# Nanobody replacements against a CutC homolog

The target is the copper homeostasis protein CutC homolog from Nocardioides.

Target sequence: MSVLLEVAIRSERDVPGAEEGGADRMFLTGNEGLSPDLAATSAVLRVAQVPVRVMLRLNDSFTTNGGEFTRLVGLAEEYVALGAQGVAFGFLDADLEVDVATCRELAGRLPGVPWTFHHAIDSCLDSRRAWRDLLKLPGLDAVHASGSPRGLGVGYDDLLATAQGDERAAALMLPGTDLLPEQVPWLARAGIGQFHVGVQARPGASYKAYVDSGHVRSWRLLLDS

Starting nanobody: ELQLVESGGGLVQAGGSLTVSCAASGFTFGIVVMGWSRQAPGKERELVAAINSGGSTRYADTVKGRFTISRDNAKNTLYLQMNSLKPEDTAMYYCAAQVRERPGGLGYYDKYWGQGTQVTVSG

Here is the predicted structure of the unmutated complex.
Amino acid sequence: MSVLLEVAIRSERDVPGAEEGGADRMFLTGNEGLSPDLAATSAVLRVAQVPVRVMLRLNDSFTTNGGEFTRLVGLAEEYVALGAQGVAFGFLDADLEVDVATCRELAGRLPGVPWTFHHAIDSCLDSRRAWRDLLKLPGLDAVHASGSPRGLGVGYDDLLATAQGDERAAALMLPGTDLLPEQVPWLARAGIGQFHVGVQARPGASYKAYVDSGHVRSWRLLLDS
Amino acid sequence: ELQLVESGGGLVQAGGSLTVSCAASGFTFGIVVMGWSRQAPGKERELVAAINSGGSTRYADTVKGRFTISRDNAKNTLYLQMNSLKPEDTAMYYCAAQVRERPGGLGYYDKYWGQGTQVTVSG
């Protein structure tokens, strides 16, 4: 019924502001947008009352190898055992298209665990093919997409057009990077039912500050209007 | 400074052939995924062909068997050979490059476009 608000968090200190402000889901990342360590994840999950998804990313590329893949599976199992509701990952192949085989294999190791395809979609060569490929993946219910790797300031028109032209893609879209309040009503009318806020939920738009319940509340009210 | 400059467009009769090219500078050409996209009036831009750094190619279904993408890494030039042209191939053709960026240690691929070259197929 209401539009889902996902808030980016970095530590247990972000949880009260996100939850008091009205987040429906939290997205936990570690330093540089990589996987958080287990102690930090445990601290978050001990206090969180809304679902938390945790980043599965151990390098700054969109590729992996057999050894790293094994580490990612183990890490995902640890996050789920600690109470994570889901995880986020995304792989591209050498053609900069979705690496369907790798994504399917990782998802298959996590039966019943919903997941988000992270921002790698904005680096795909062929956007239409990327959406078709993602629609085939089991357990995937969110795609963190901004229409451009530079964020919604650049990619908004393209993302909106994709949502208007494909209701199945719109149902997966989780817009986020540099999302502006004025973009929300148009994206929501196009069928998008979940939104991600990152630094916009923090004073000064900075990770030096904790998530602020007033900032989150403002986004909650916009999404409910 | 990254530049992509297309050339070779023009008017051609249906059934004819045309080659468009894209001169690239400002990045390491041989390691970049390159492509051609097209946009007809009133239509969305669509990917026509792509070639990765290893030389592997991909094509849209609408052009398979008629178009050939290639690259000359010594000349930093991307080509699209178009054969058996149809009126529906009429469009502005854009060169694209997917260049790796690493601001603050996080990587993504940013897409750069040229200004385009017009191909018009009369029929």

All structures and outcomes here are computed predictions, untested by experiment.

## Round 1: N52T/L106I

In the nanobody's CDR2 loop, N52 hydrogen-bonds to target D95, while L106 in CDR3 rests against target E32. How does the conservative pair N52T/L106I fare?

Prediction: It ranks far worse, and the starting nanobody remains the working design. The variant cannot be placed reliably on the target, so no contacts explain the loss.

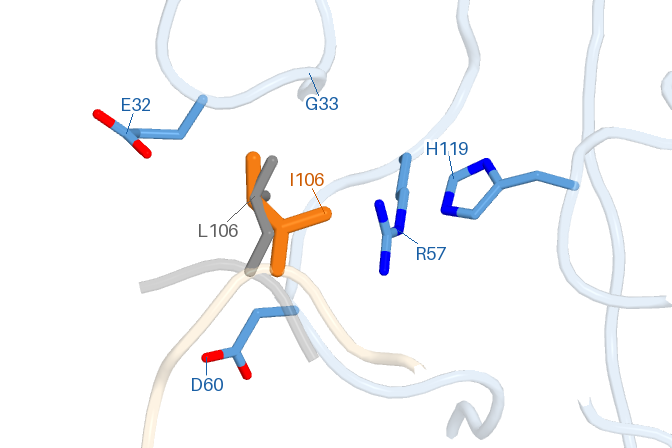
L106I near target E32, R57 and D60, with the old side chain gray, the new one orange and target residues blue. Throughout, dashed lines are the polar contacts of just the one model drawn; some don't hold up in repeat predictions, and the text doesn't count them.

## Round 2: Q98K/G105K

Q98 in CDR3 lies against target L96 and L125 and hydrogen-bonds to the backbone of target S123. Binder G105 grazes target D60. What does Q98K/G105K do?

Prediction: The variant ranks far worse and is dropped. Its placement is uncertain, though a charge beside two leucines could be costly, as could losing a flexible glycine.

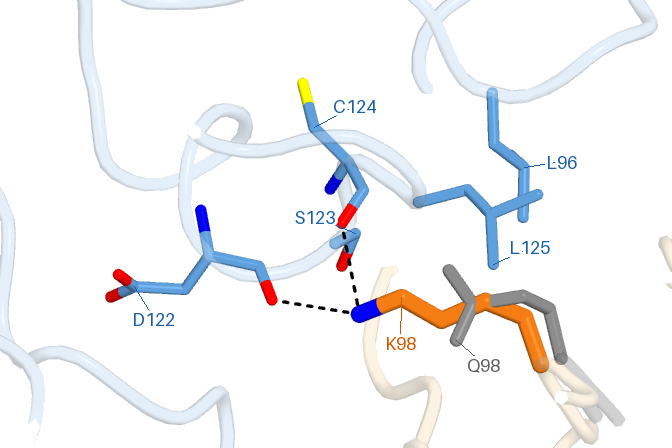
Q98K beside target L96, S123 and L125.

## Round 3: Y108M/D110F

Y108 and D110 in CDR3 both contact target P149, and D110 forms a salt bridge with target R150. How does Y108M/D110F compare?

Prediction: Far worse is where it ranks, so the working design stands. No dependable complex emerges. Phenylalanine cannot keep the salt bridge, which may be part of the cost.

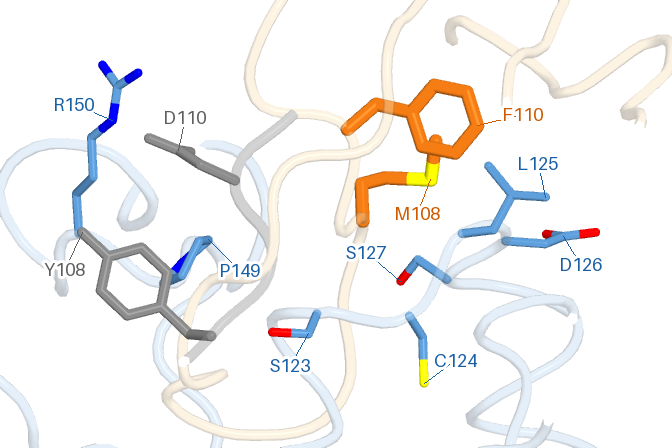
Y108M/D110F laid onto the earlier design's pose, near target P149 and R150.

## Round 4: Q98V/L106R

Binder Q98 holds a polar amide by target L96 and L125, bonding to the S123 backbone, and binder L106 meets target E32. What follows from Q98V/L106R?

Prediction: This pair ranks far better and enters the working design. V98 keeps both leucine contacts without the hydrogen bond, while R106 finds no lasting partner. Binder V32 now reaches target L96. Binder K111 moves its hydrogen bond from the backbone of target L125 to that of C124, and takes over contact with target P149 from Y108 and D110. A compact nonpolar residue probably suits the leucines, although neither replacement is tested alone.

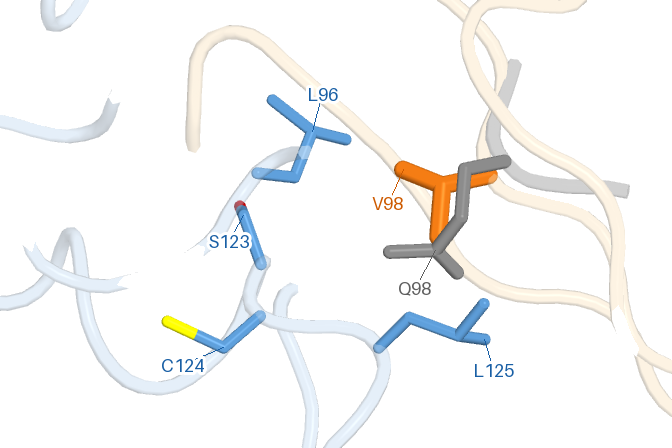
Q98V beside target L96, S123 and L125.

## Round 5: A96F/Y108L

Two CDR3 residues make only glancing contact, A96 with target L125 and Y108 with target D60. Where does A96F/Y108L land?

Prediction: It ranks worse and is set aside. F96 settles against target L125, and L108 skims target P149. Among other shifts, binder V98 loses L125 and binder K111 loses P149, suggesting that the new ring displaces existing contacts.

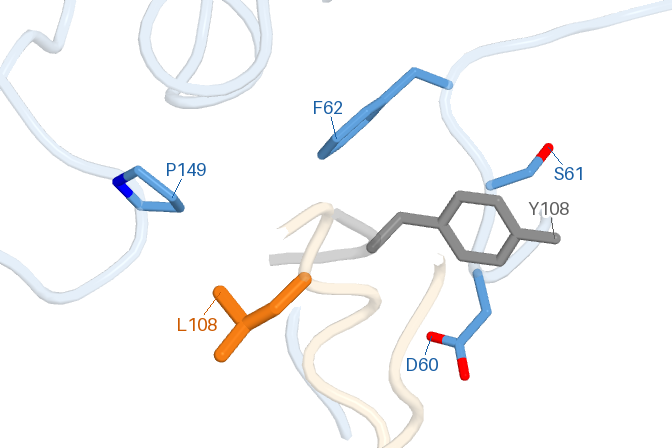
Y108L with target D60, F62 and P149.

## Round 6: R58Y/Y108N

R58 in CDR2 lies along target D95 and E97, forming a salt bridge with E97. Binder Y108 just reaches target D60. What is the effect of R58Y/Y108N?

Prediction: The result ranks far worse, and neither replacement stays. N108 contacts D60 more fully, but Y58 only brushes target D126 and R129. Losing the positive charge at the acidic patch is a likely cause.

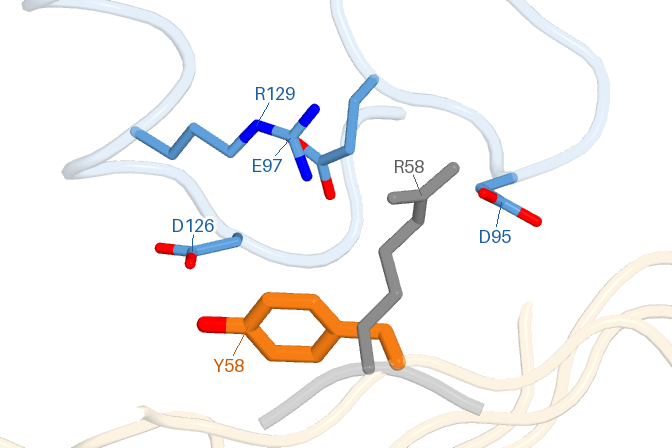
R58Y among target D95, E97, D126 and R129.

## Round 7: V98N/Y108N

Binder V98 sits against target L96 and L125, with binder Y108 at the edge of target D60. What happens when V98N/Y108N puts an amide at each position?

Prediction: The working design stays, as the variant ranks far worse. There is no trustworthy arrangement to inspect, but the result fits a preference for nonpolar chemistry beside the leucines.

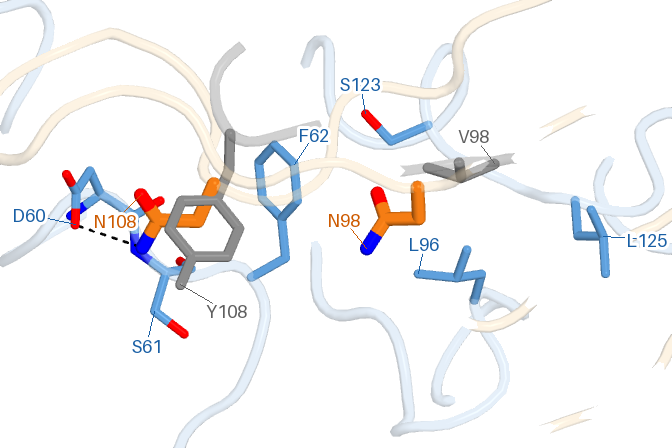
V98N/Y108N with target D60, L96 and L125.

## Round 8: N52S/R106Y

Binder N52 hydrogen-bonds to target D95, whereas binder R106 has no regular partner. How does N52S/R106Y rank?

Prediction: Worse, so it is not kept. S52 makes only faint contact with D95, as Y106 does with target D60. Serine may be too short to preserve asparagine's hydrogen bond.

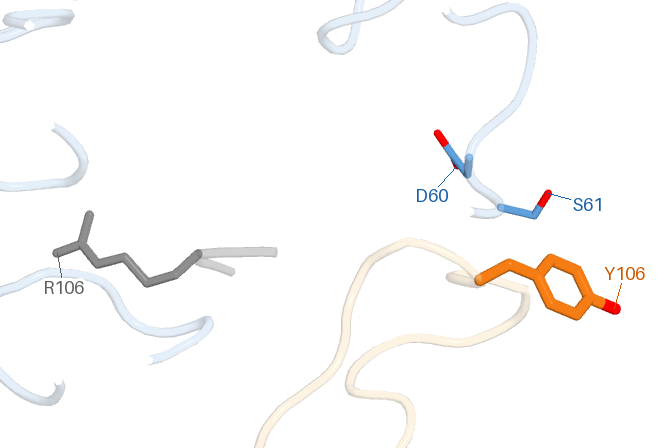
R106Y near target D60 and S61, with the old binder laid onto the new pose.

## Round 9: V98L/R106K

Binder V98 touches target L96 and L125, and binder R106 remains unengaged. V98L/R106K preserves the chemical class of each. What comes of it?

Prediction: The pair ranks far worse and is discarded. L98 still meets both leucines, and K106 grazes target R57 and D60. Binder V33 trades target L125 for D95, binder R58 gains a salt bridge to target D93, and binder K111 loses target P149. The larger leucine may nudge the interface out of position, though K106 could also contribute.

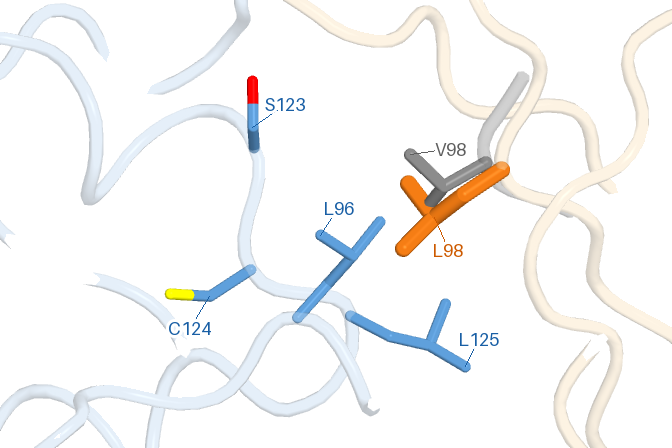
V98L beside target L96 and L125.

## Round 10: N52K/Y108R

Binder N52 bonds to target D95, and binder Y108 lightly touches target D60. What does N52K/Y108R bring, with a positive charge near each acid?

Prediction: It ranks far worse, leaving the working design unchanged. K52 forms a salt bridge with D95, while R108 holds on to nothing consistently. These contacts do not explain the drop, but they show that a new salt bridge is no guarantee of improvement.

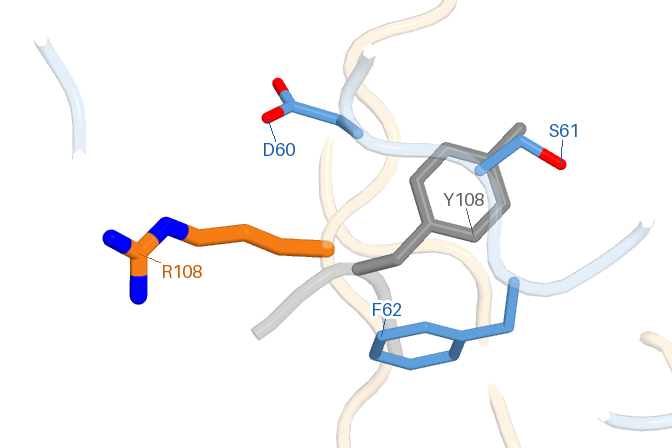
Y108R near target D60, S61 and F62.

## Round 11: R58K/Y109S

Binder R58 contacts target D95 and pairs with E97. Y109 in CDR3 nestles against target F62, L96 and S123. How does the design respond to R58K/Y109S?

Prediction: With these replacements it ranks worse, and both are left behind. K58 makes salt bridges to target D93, D95 and E97, but S109 manages only a light touch on target P149. Since position 58 keeps its charge, the missing aromatic ring is the likelier cost.

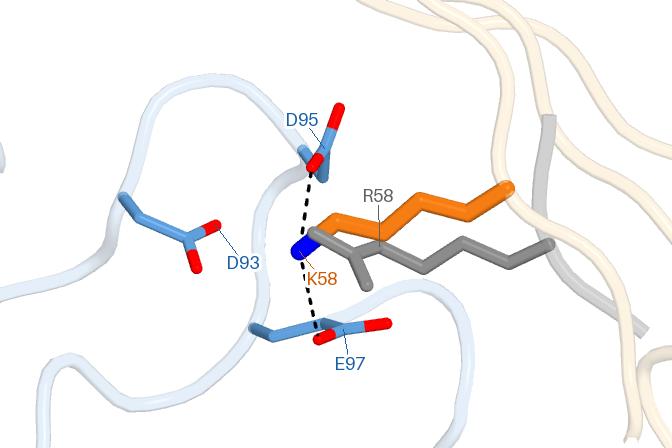
R58K facing target D93, D95 and E97.

## Round 12: R58H/K111N

Binder R58 engages target D95 and E97. K111 in CDR3 hydrogen-bonds to the backbone of target C124 and leans on P149. Where does R58H/K111N rank?

Prediction: Far worse than the working design, which is retained. The modelled complex is too uncertain to read. Shorter, largely neutral side chains plausibly lack the reach and charge these sites use.

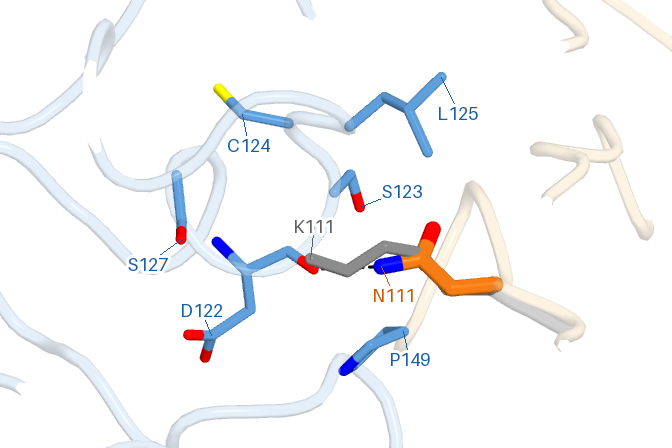
K111N near target C124, L125 and P149.

## Round 13: V32L/V33G

In CDR1, V32 contacts target L96, and V33 contacts both target L96 and L125. What happens when V32L/V33G enlarges one side chain and removes the other?

Prediction: The variant ranks better and becomes the working design. L32 keeps the L96 contact, while G33 scarcely meets either leucine. In CDR3, R100 gains a salt bridge to target D60, G107 a backbone hydrogen bond to target R57, and Y109 a contact with target S61. Redistributing bulk in CDR1 may let CDR3 settle more closely.

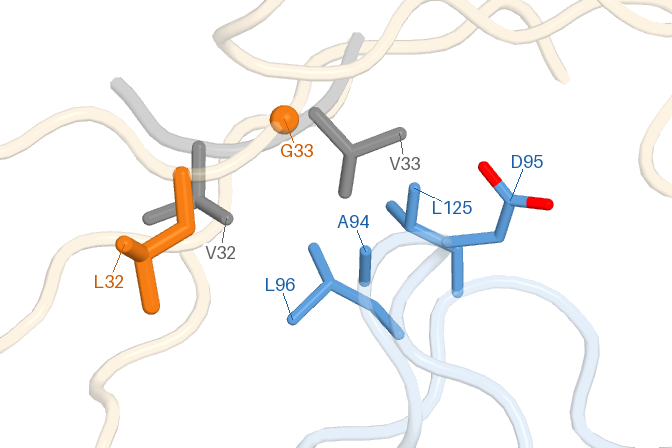
V32L/V33G beside target D95, L96 and L125.

## Round 14: G54R/G107N

G54 in CDR2 has no persistent contact, and G107 in CDR3 makes a backbone hydrogen bond to target R57. How does G54R/G107N fare?

Prediction: It ranks better, and both replacements carry forward. R54 stays unengaged, while N107 lies against target D60 with backbone and side-chain hydrogen bonds. Binder R106 and E44 gain salt bridges to target E32 and R128, respectively. In exchange, binder R100 loses its bridge to D60, and binder Y109 loses target L96 and a bond to the target F62 backbone. The contacts point to N107, though its effect is not isolated.

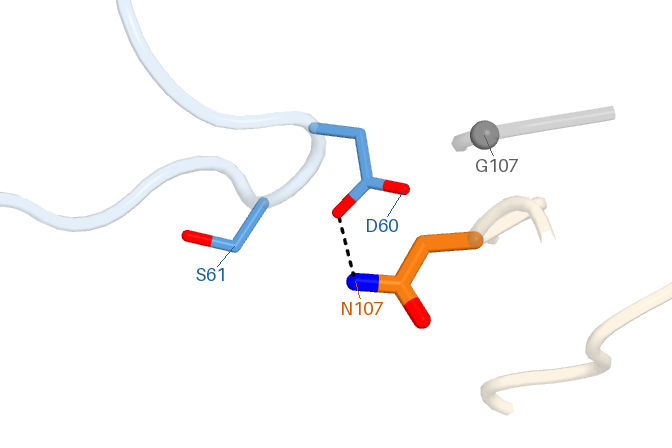
G107N beside target D60 and S61.

## Round 15: N107K/D110Q

Binder N107 hydrogen-bonds to target D60, and binder D110 pairs with target R150. What does N107K/D110Q do to the ranking?

Prediction: This variant ranks far worse and is not adopted. K107 touches D60 without the hydrogen bonds, and Q110 only skims target P149 and R150. Binder Y109 gains contact with target L96 and S123, but binder K111 loses a bond to the target L125 backbone. The lost polar interactions probably outweigh the added packing.

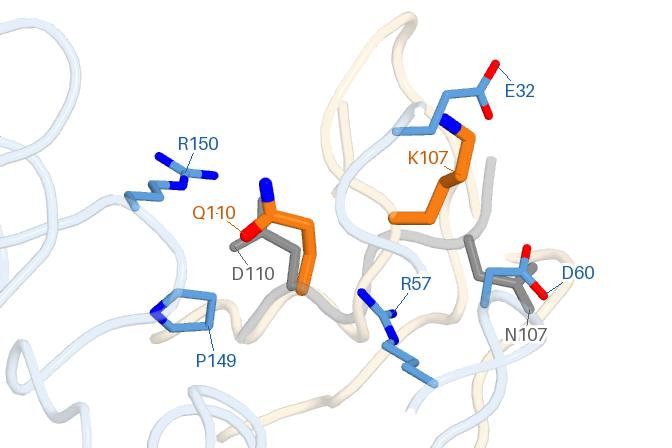
N107K/D110Q near target D60, P149 and R150, with the old binder laid onto the new pose.

## V32L/V33G/G54R/Q98V/L106R/G107N together

The best design comes from round 14. It ranks far better than the start, and its interface is predicted with confidence.

Final sequence: ELQLVESGGGLVQAGGSLTVSCAASGFTFGILGMGWSRQAPGKERELVAAINSRGSTRYADTVKGRFTISRDNAKNTLYLQMNSLKPEDTAMYYCAAVVRERPGGRNYYDKYWGQGTQVTVSG

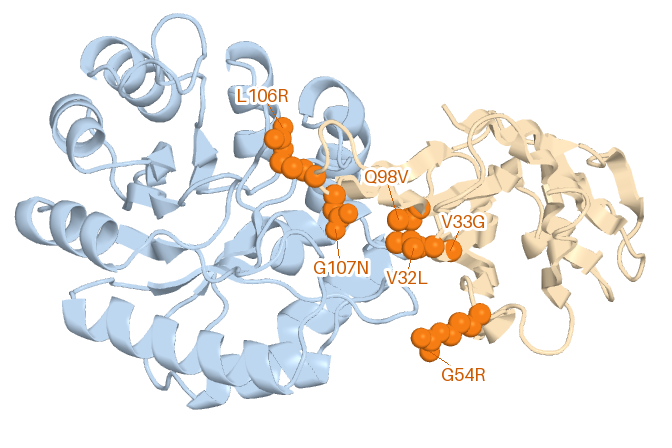
The whole final complex, with the target pale blue, the binder pale orange and side chains that differ from the start as orange spheres.

## What this target wants from a binder

Because replacements come in pairs, preferences at single positions are inferences. Against target L96 and L125, the predictions favor nonpolar side chains of fitting size: a compact V98, and L32 alongside G33. An aromatic residue at binder position 109 covers target S61 and F62.

Around this center, they favor matched polar partners. Binder N52 and N107 hydrogen-bond to target D95 and D60, respectively. Binder R58 pairs with target D95 and E97, and binder R106 with target E32. Binder D110 and framework E44 offer negative charges to target R150 and R128, while binder K111 reaches the target backbone at C124 and L125.

The predictions disfavor pairs that put a polar or larger residue at binder position 98, swap N52 or N107 for lysine, remove the charge at 58, 110 or 111, or take the ring from 109. Every pair that replaces Y108, which ends up against target P149, also ranks worse. Size and hydrogen-bond geometry appear to matter alongside charge.